# Designing a nanobody against arsenate reductase

The target is arsenate reductase from Flammeovirga.

Target sequence: MTLSDENPMKTVFIYDSTSTSQVVLLAEVKTKTKVKTVVLNHSNLTVKLLNELVRKMQSGAACMLINENSPWYRCFSNDINEMSESVLIQTLTEYPSLLKTPIVVHEDEVLIDPTIEHIFDVYEDMYV

Starting nanobody (both chains are numbered sequentially): EVQLVESGGGLVQAGGSLRLSCVASGINISNSPLAWYRQPPGNERDWVATIMGTKTAYADSVKGRFTVSRDNAKNTLYLQMNSLEPEDTATYYCWDERHRIWGQGTLVTVSS

The predicted pose of the binder on its target:
Amino acid sequence: MTLSDENPMKTVFIYDSTSTSQVVLLAEVKTKTKVKTVVLNHSNLTVKLLNELVRKMQSGAACMLINENSPWYRCFSNDINEMSESVLIQTLTEYPSLLKTPIVVHEDEVLIDPTIEHIFDVYEDMYV
Amino acid sequence: EVQLVESGGGLVQAGGSLRLSCVASGINISNSPLAWYRQPPGNERDWVATIMGTKTAYADSVKGRFTVSRDNAKNTLYLQMNSLEPEDTATYYCWDERHRIWGQGTLVTVSS
Repeated sequence: MTLSDENPMKTVFIYDSTSTSQVVLLAEVKTKTKVKTVVLNHSNLTVKLLNELVRKMQSGAACMLINENSPWYRCFSNDINEMSESVLIQTLTEYPSLLKTPIVVHEDEVLIDPTIEHIFDVYEDMYV
Repeated sequence: EVQLVESGGGLVQAGGSLRLSCVASGINISNSPLAWYRQPPGNERDWVATIMGTKTAYADSVKGRFTVSRDNAKNTLYLQMNSLEPEDTATYYCWDERHRIWGQGTLVTVSS
């Protein structure tokens, strides 16, 4: 799974399908633009996908993807600060709930856990 | 069909104990990080306990009273609940992180 293997979609929506609020948010985004969806699960959350995502982020740091509210974070909290970038990426593939969701990728802009207002601002600026 | 089925809930007096079971079918849970959550009446679902490999973690409100374990041969996750309080009243759900599925829930009612 990659963010841009083809050139058919402007927007990628990475989300937790077990979250009602994220499913509702996805439905709202779909009313404004065509969306490639990536359902959060072990098969879709690959090292390649996460590396591509980090490269597009302004920070360039995988630690910004960590959901510190995840119960899995408590199991790793001291270790996460000491993990190399590659180990952290691998850990995210194994514990999907550690990933902050939703993530909206539009061209070169990555929005991590954005508000609906932030998403609307991006779309308005791009004249969807 | 893939599912998780909880059992062992019921009515218990404060100070009592219950053991919940979560049996998986259609999937093997031995390699998955697993968790228990609970949903008190009229409230959101709260995390209770996790087990991943040999590591366990617990919410502060249940620490020392609840114990999570699993039996991989039976494809089953357990929650031993001791010293139950009325505040533990909730529907308890198991969660499989790898397969990202919920069980259907089992109700625990703790009377004072």

All structures and outcomes here are computed, and none comes from an experiment.

## The loops around the target's W72

The first design combines the binder substitutions L34Y, T50N and E97V. L34 grazes the target's W72, T50 rests against it, and E97 hydrogen-bonds to the target's W72 and S97. The resulting binder is predicted to grip far less firmly than the starting design. No reliable pose emerges, and any of the three changes could be responsible.

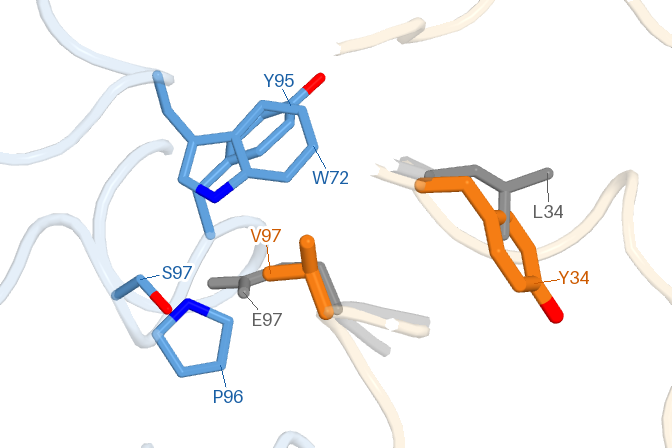
E97V and L34Y overlaid on the earlier pose by the target's W72, Y95, P96 and S97, with old side chains gray, new ones orange and target residues blue. The close-ups each come from a single predicted structure, whose polar contacts are dashed; the text follows the consensus of the predictions, so the two can differ.

Next come L34F, T50V and K55R, where K55 only brushes the target's C75 and D79. Set against the starting design, this variant's predicted binding is superior, and it becomes the best design so far. V50 reaches the target's P71 as well as W72, while R55 hydrogen-bonds to the C75 backbone and forms a salt bridge with D79. Valine plausibly suits these nonpolar rings better than threonine, though its contribution is not isolated.

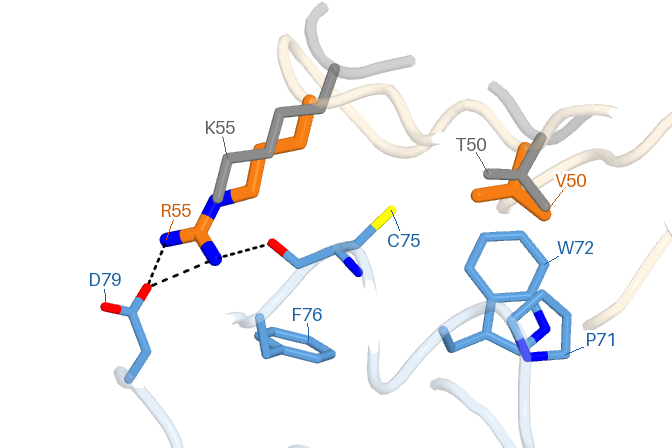
T50V and K55R beside the target's P71, W72, C75, F76 and D79.

P33Y, M52I and R98Y replace a proline lying against the target's W72 and Y95, a methionine spanning W72, C75, F76 and Y95, and an arginine hydrogen-bonded to H42. Owing to these substitutions, the modelled complex weakens. I52 no longer reaches the target's F76, and Y98 loses the backbone-to-backbone bond with H42. Either loss may matter.

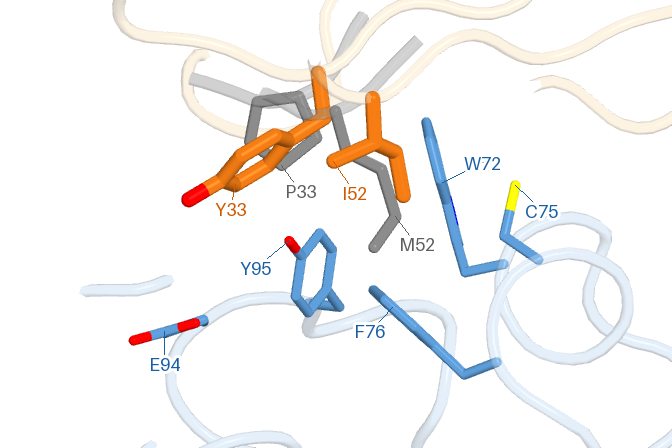
M52I and P33Y near the target's W72, C75, F76 and Y95.

P33H, V50Y and R55K alter residues touching the target's W72 and Y95, P71 and W72, and C75 and D79, respectively. Little effect on affinity is expected, and the best design so far stands. H33 hydrogen-bonds to the target's E94 and Y50 to the C75 backbone, perhaps offsetting lost contacts with P71 and D79.

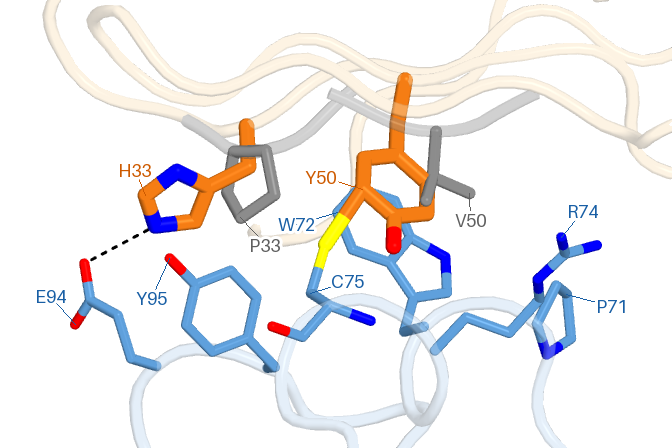
V50Y and P33H by the target's P71, W72, C75, E94 and Y95.

P33N alone replaces the proline against the target's W72 and Y95. It yields a binder predicted to grip far less firmly than the best design so far. N33 touches the same rings, but the binder's E97 loses its hydrogen bond to W72. Proline's rigid, nonpolar ring may support the neighboring contacts in a way asparagine cannot.

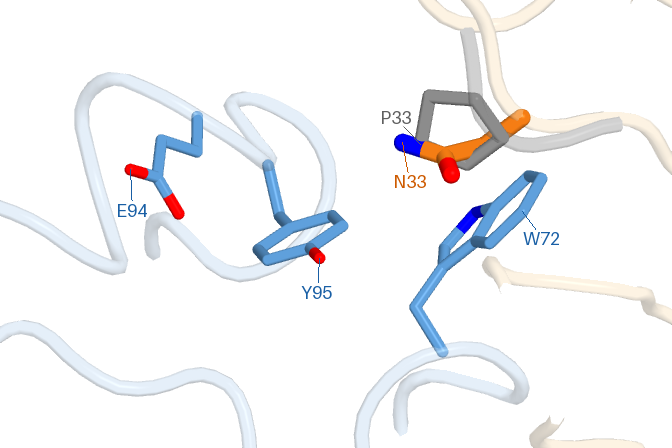
P33N beside the target's W72, E94 and Y95.

## CDR3 and its neighbors across the target's H42 and S97

E97M, R98T and R100Y change CDR3, where E97 bonds to the target's W72 and S97, R98 to H42, and R100 to D16, L40 and S97. Against the best design so far, predicted binding is far inferior. There is no dependable pose to inspect, but the loop probably cannot spare so much polar anchoring at once.

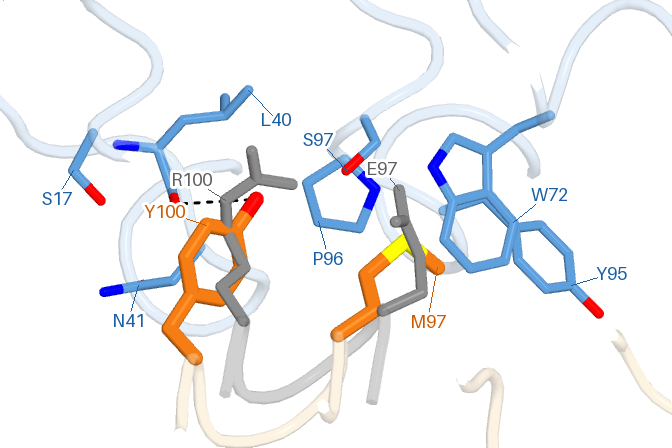
R100Y and E97M near the target's L40, N41, W72 and S97.

F34Y and A35L enlarge residues that skim the target's W72, and R98M replaces the partner of its H42. With these substitutions, the modelled complex weakens sharply. L35 gains packing against the target's P71 and W72, while M98 touches H42 without hydrogen bonds. Those lost bonds may be the cost, although strain from the larger side chains is also possible.

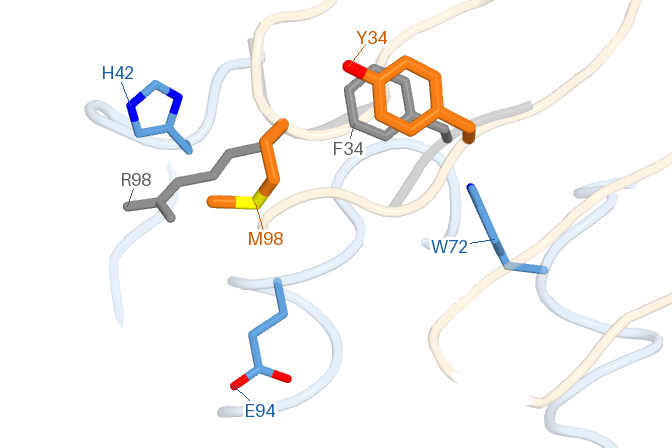
R98M and F34Y by the target's H42, W72 and E94.

M52P shortens the residue spanning the target's W72, C75, F76 and Y95. The predicted effect on affinity is beneficial, and this becomes the best design so far. P52 keeps all but F76, and the binder's A35 settles against W72. The contacts do not clearly explain the gain; proline may stiffen CDR2 in a useful shape.

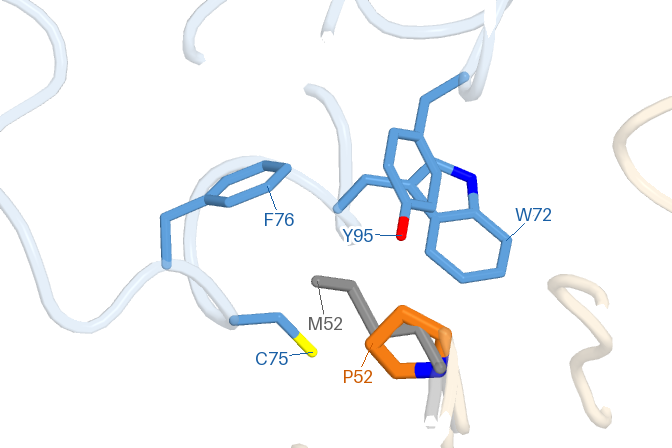
M52P among the target's W72, C75, F76 and Y95.

E97D shortens the glutamate that bonds to the target's W72 and S97 and lies against Y95 and P96. This binder is expected to grip less firmly than the best design so far. D97 still bonds to S97, but loses the W72 hydrogen bond and the packing on Y95 and P96. The charge is unchanged, so reach appears to matter.

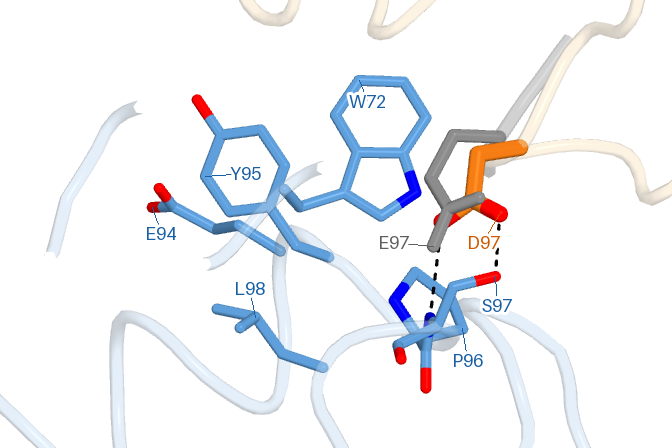
E97D beside the target's W72, Y95, P96 and S97.

A57Y, E97L and R98N replace an alanine against the target's R74, the same glutamate, and an arginine that now pairs with the target's E94 as well as H42. Compared with the best design so far, computed binding is far inferior. No pose is trustworthy. Leucine cannot make glutamate's hydrogen bonds, which is one possible cause.

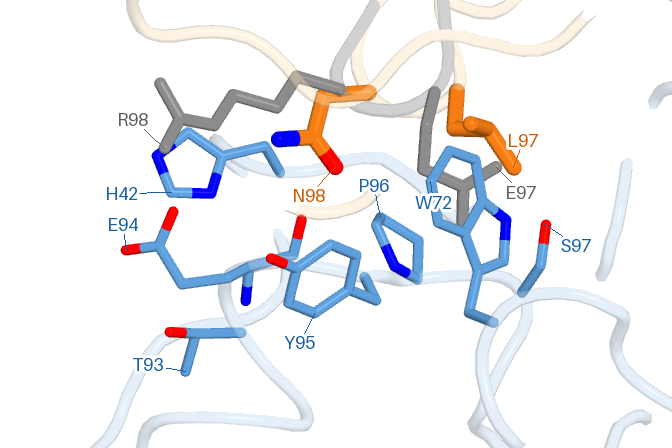
E97L and R98N overlaid on the earlier pose near the target's H42, W72, E94 and S97.

R55S, A59L and E97A change a residue bonded to the target's C75 backbone, one without steady contact, and the partner of W72 and S97. The complex is predicted to weaken greatly, with no convincing pose. Suspicion again falls on losing E97, though the other substitutions cloud the inference.

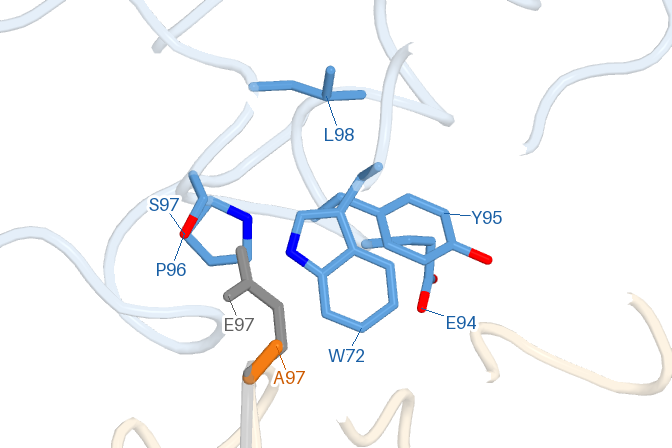
E97A overlaid on the earlier pose by the target's W72, Y95, P96 and S97.

## CDR1 and CDR2 along the target's C75 and Y95

P33R, R55G and R98Y alter contacts with the target's W72 and Y95, its C75 backbone, and its H42 and E94, respectively. The expected effect on affinity is detrimental. R33 forms a salt bridge with the target's E94, but Y98 only leans on H42 and G55 has no steady contact. The new charge pair apparently does not cover the losses.

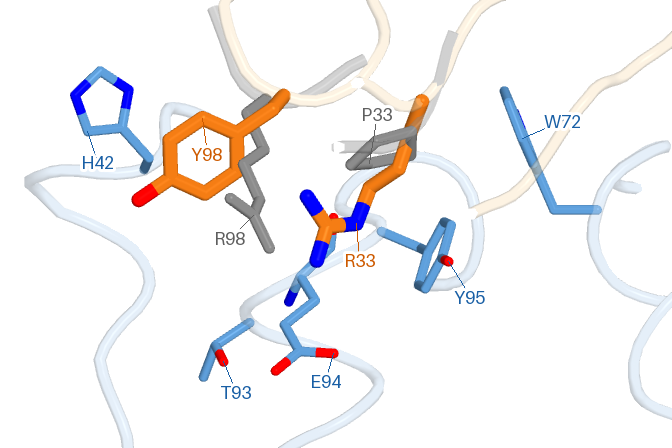
P33R and R98Y near the target's H42, W72, E94 and Y95.

R55K on its own replaces the arginine bonded to the target's C75 backbone. It yields a binder predicted to grip about as firmly as the best design so far, so R55 stays. K55 trades that bond for a salt bridge with the target's D79, suggesting that either contact serves.

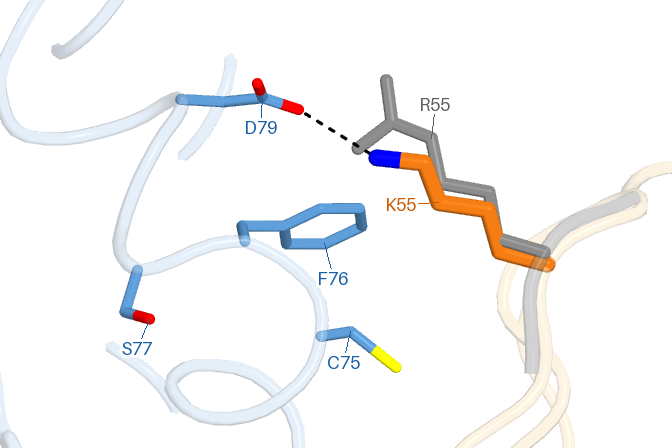
R55K beside the target's C75, F76, S77 and D79.

P52F, Y58D and R98A replace the proline against the target's W72, C75 and Y95, a tyrosine whose backbone bonds to R74, and the partner of H42 and E94. Beside the best design so far, this variant's predicted binding is far inferior. F52 reaches the target's F76, but D58 loses steady contact and A98 keeps only its backbone bond to H42. Added aromatic packing seems not to compensate.

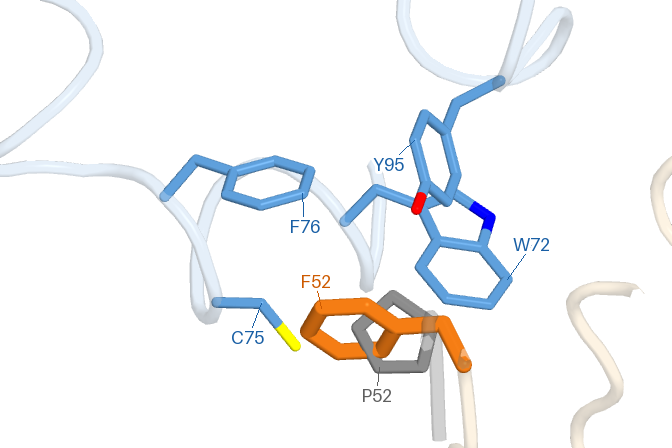
P52F among the target's W72, C75, F76 and Y95.

## The surface from the target's L40 to W72

A35L, E97F and R98H change residues contacting the target's W72, its W72 and S97, and its H42 and E94. Owing to these substitutions, the computed complex weakens greatly and has no reliable pose. Added bulk around W72 and lost polar bonds are both plausible causes.

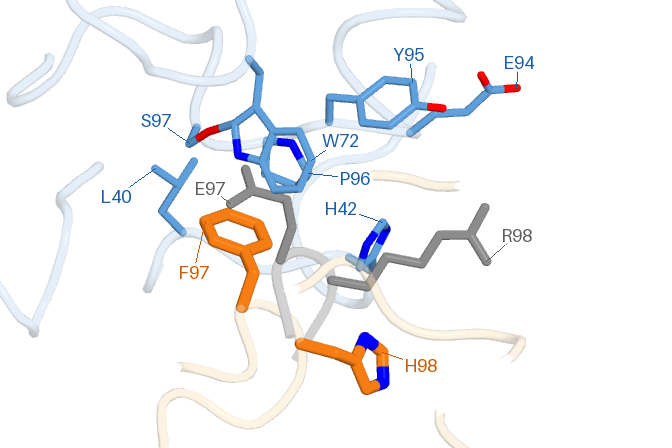
E97F and R98H overlaid on the earlier pose near the target's H42, W72, E94 and S97.

E97Y changes only the glutamate bonded to the target's W72 and S97. The predicted effect on affinity is strongly detrimental, and no credible pose remains. Here the blame falls on position 97 alone. Given the aspartate result, the site seems to need a carboxylate at just the right reach, which a bulky phenol cannot mimic.

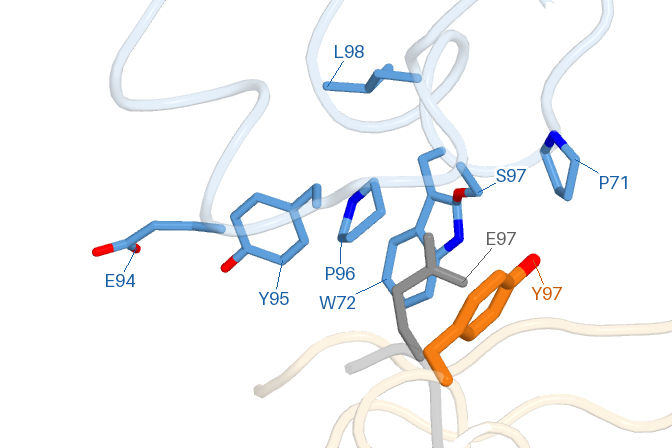
E97Y overlaid on the earlier pose by the target's W72, Y95, P96 and S97.

N31K, R55V and R100M replace a residue without steady contact, the partner of the target's C75 backbone, and an arginine that pairs with D16 and bonds to L40 and S97. This binder is predicted to grip more firmly and becomes the best design so far. M100 lies across the target's L40, N41, P96 and S97, V55 grazes F76, and K31 makes no lasting contact. Elsewhere, the binder's D46 pairs with the target's R74, W47 reaches C75 and V50 reaches F76. A slight reseating may explain the gain, but no single substitution can claim it.

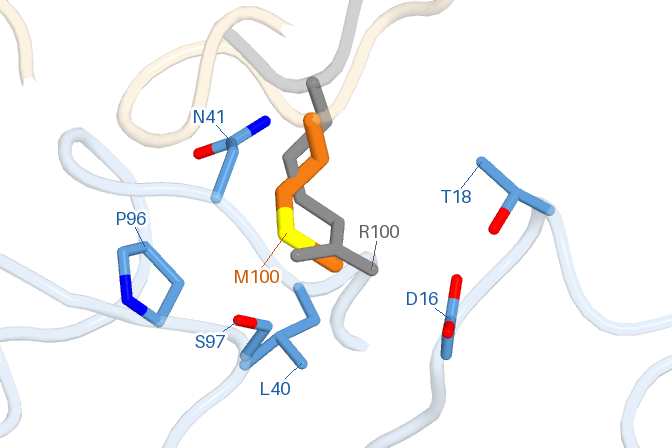
R100M near the target's D16, L40, N41, P96 and S97.

V50N replaces the valine now resting on the target's P71, W72 and F76. Set against the best design so far, its predicted binding is far inferior. N50 touches only W72, and the salt bridge from the binder's D46 to the target's R74 disappears. A polar amide probably suits this nonpolar patch poorly.

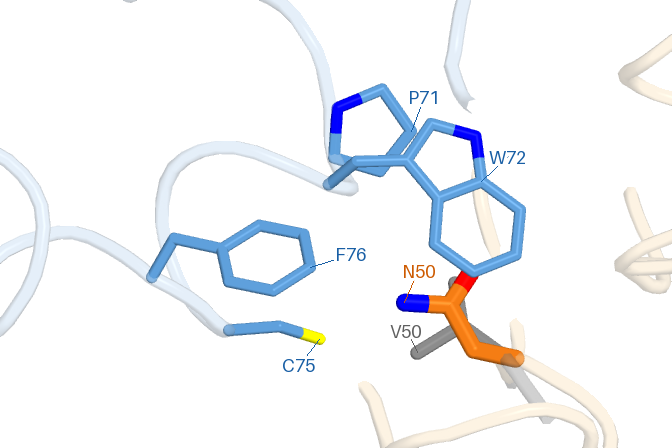
V50N beside the target's P71, W72, C75 and F76.

P33I, F34I and R98P change the proline against the target's W72 and Y95, a phenylalanine skimming W72, and the partner of H42 and E94. With them, the modelled complex weakens sharply. The isoleucines keep similar contacts, but P98 cannot pair with the target's E94, and the binder's D46 loses R74. These lost salt bridges may contribute.

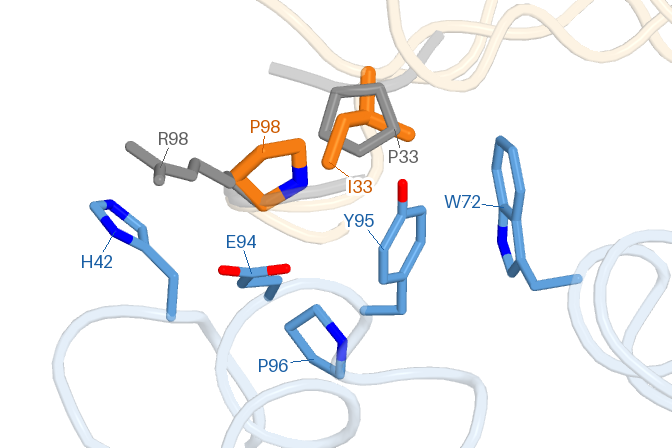
R98P and P33I by the target's H42, W72, E94 and Y95.

## What the target wants from a binder

The best design overall carries N31K, L34F, T50V, M52P, K55V and R100M. It has a confidently modelled interface and is predicted to bind far better than the start.

Final sequence: EVQLVESGGGLVQAGGSLRLSCVASGINISKSPFAWYRQPPGNERDWVAVIPGTVTAYADSVKGRFTVSRDNAKNTLYLQMNSLEPEDTATYYCWDERHMIWGQGTLVTVSS

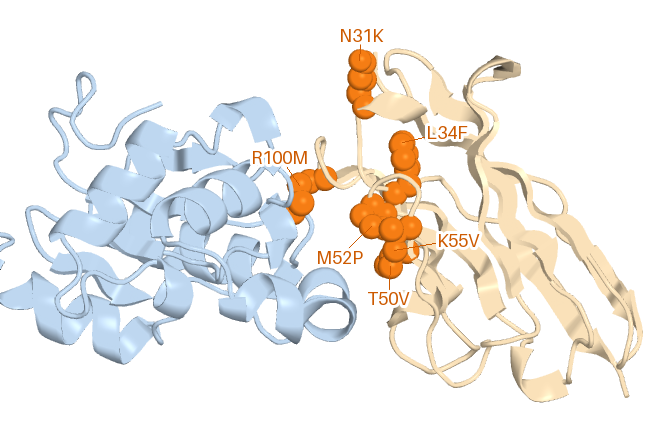
The final complex, with the target pale blue, the binder pale orange and side chains that differ from the start as orange spheres.

The predictions favor a binder that surrounds the target's W72. Glutamate at binder position 97 is the clearest requirement, bonding to both W72 and S97; aspartate and tyrosine each fare worse on their own. Compact, nonpolar P33, V50 and P52, joined by W47, cover the target's P71, W72, C75, F76 and Y95. Asparagine is best avoided at 33 and 50, although histidine and tyrosine there are tolerated in one combined design.

Around this center, the predictions favor keeping the binder's R98 against the target's H42 and E94. Every design replacing it fares worse, though always alongside other substitutions. The binder's D46 supplies a salt bridge to the target's R74. Positions 55 and 100 appear not to need a positive charge, since the best design has valine and methionine there, the latter lying along the target's L40, N41, P96 and S97.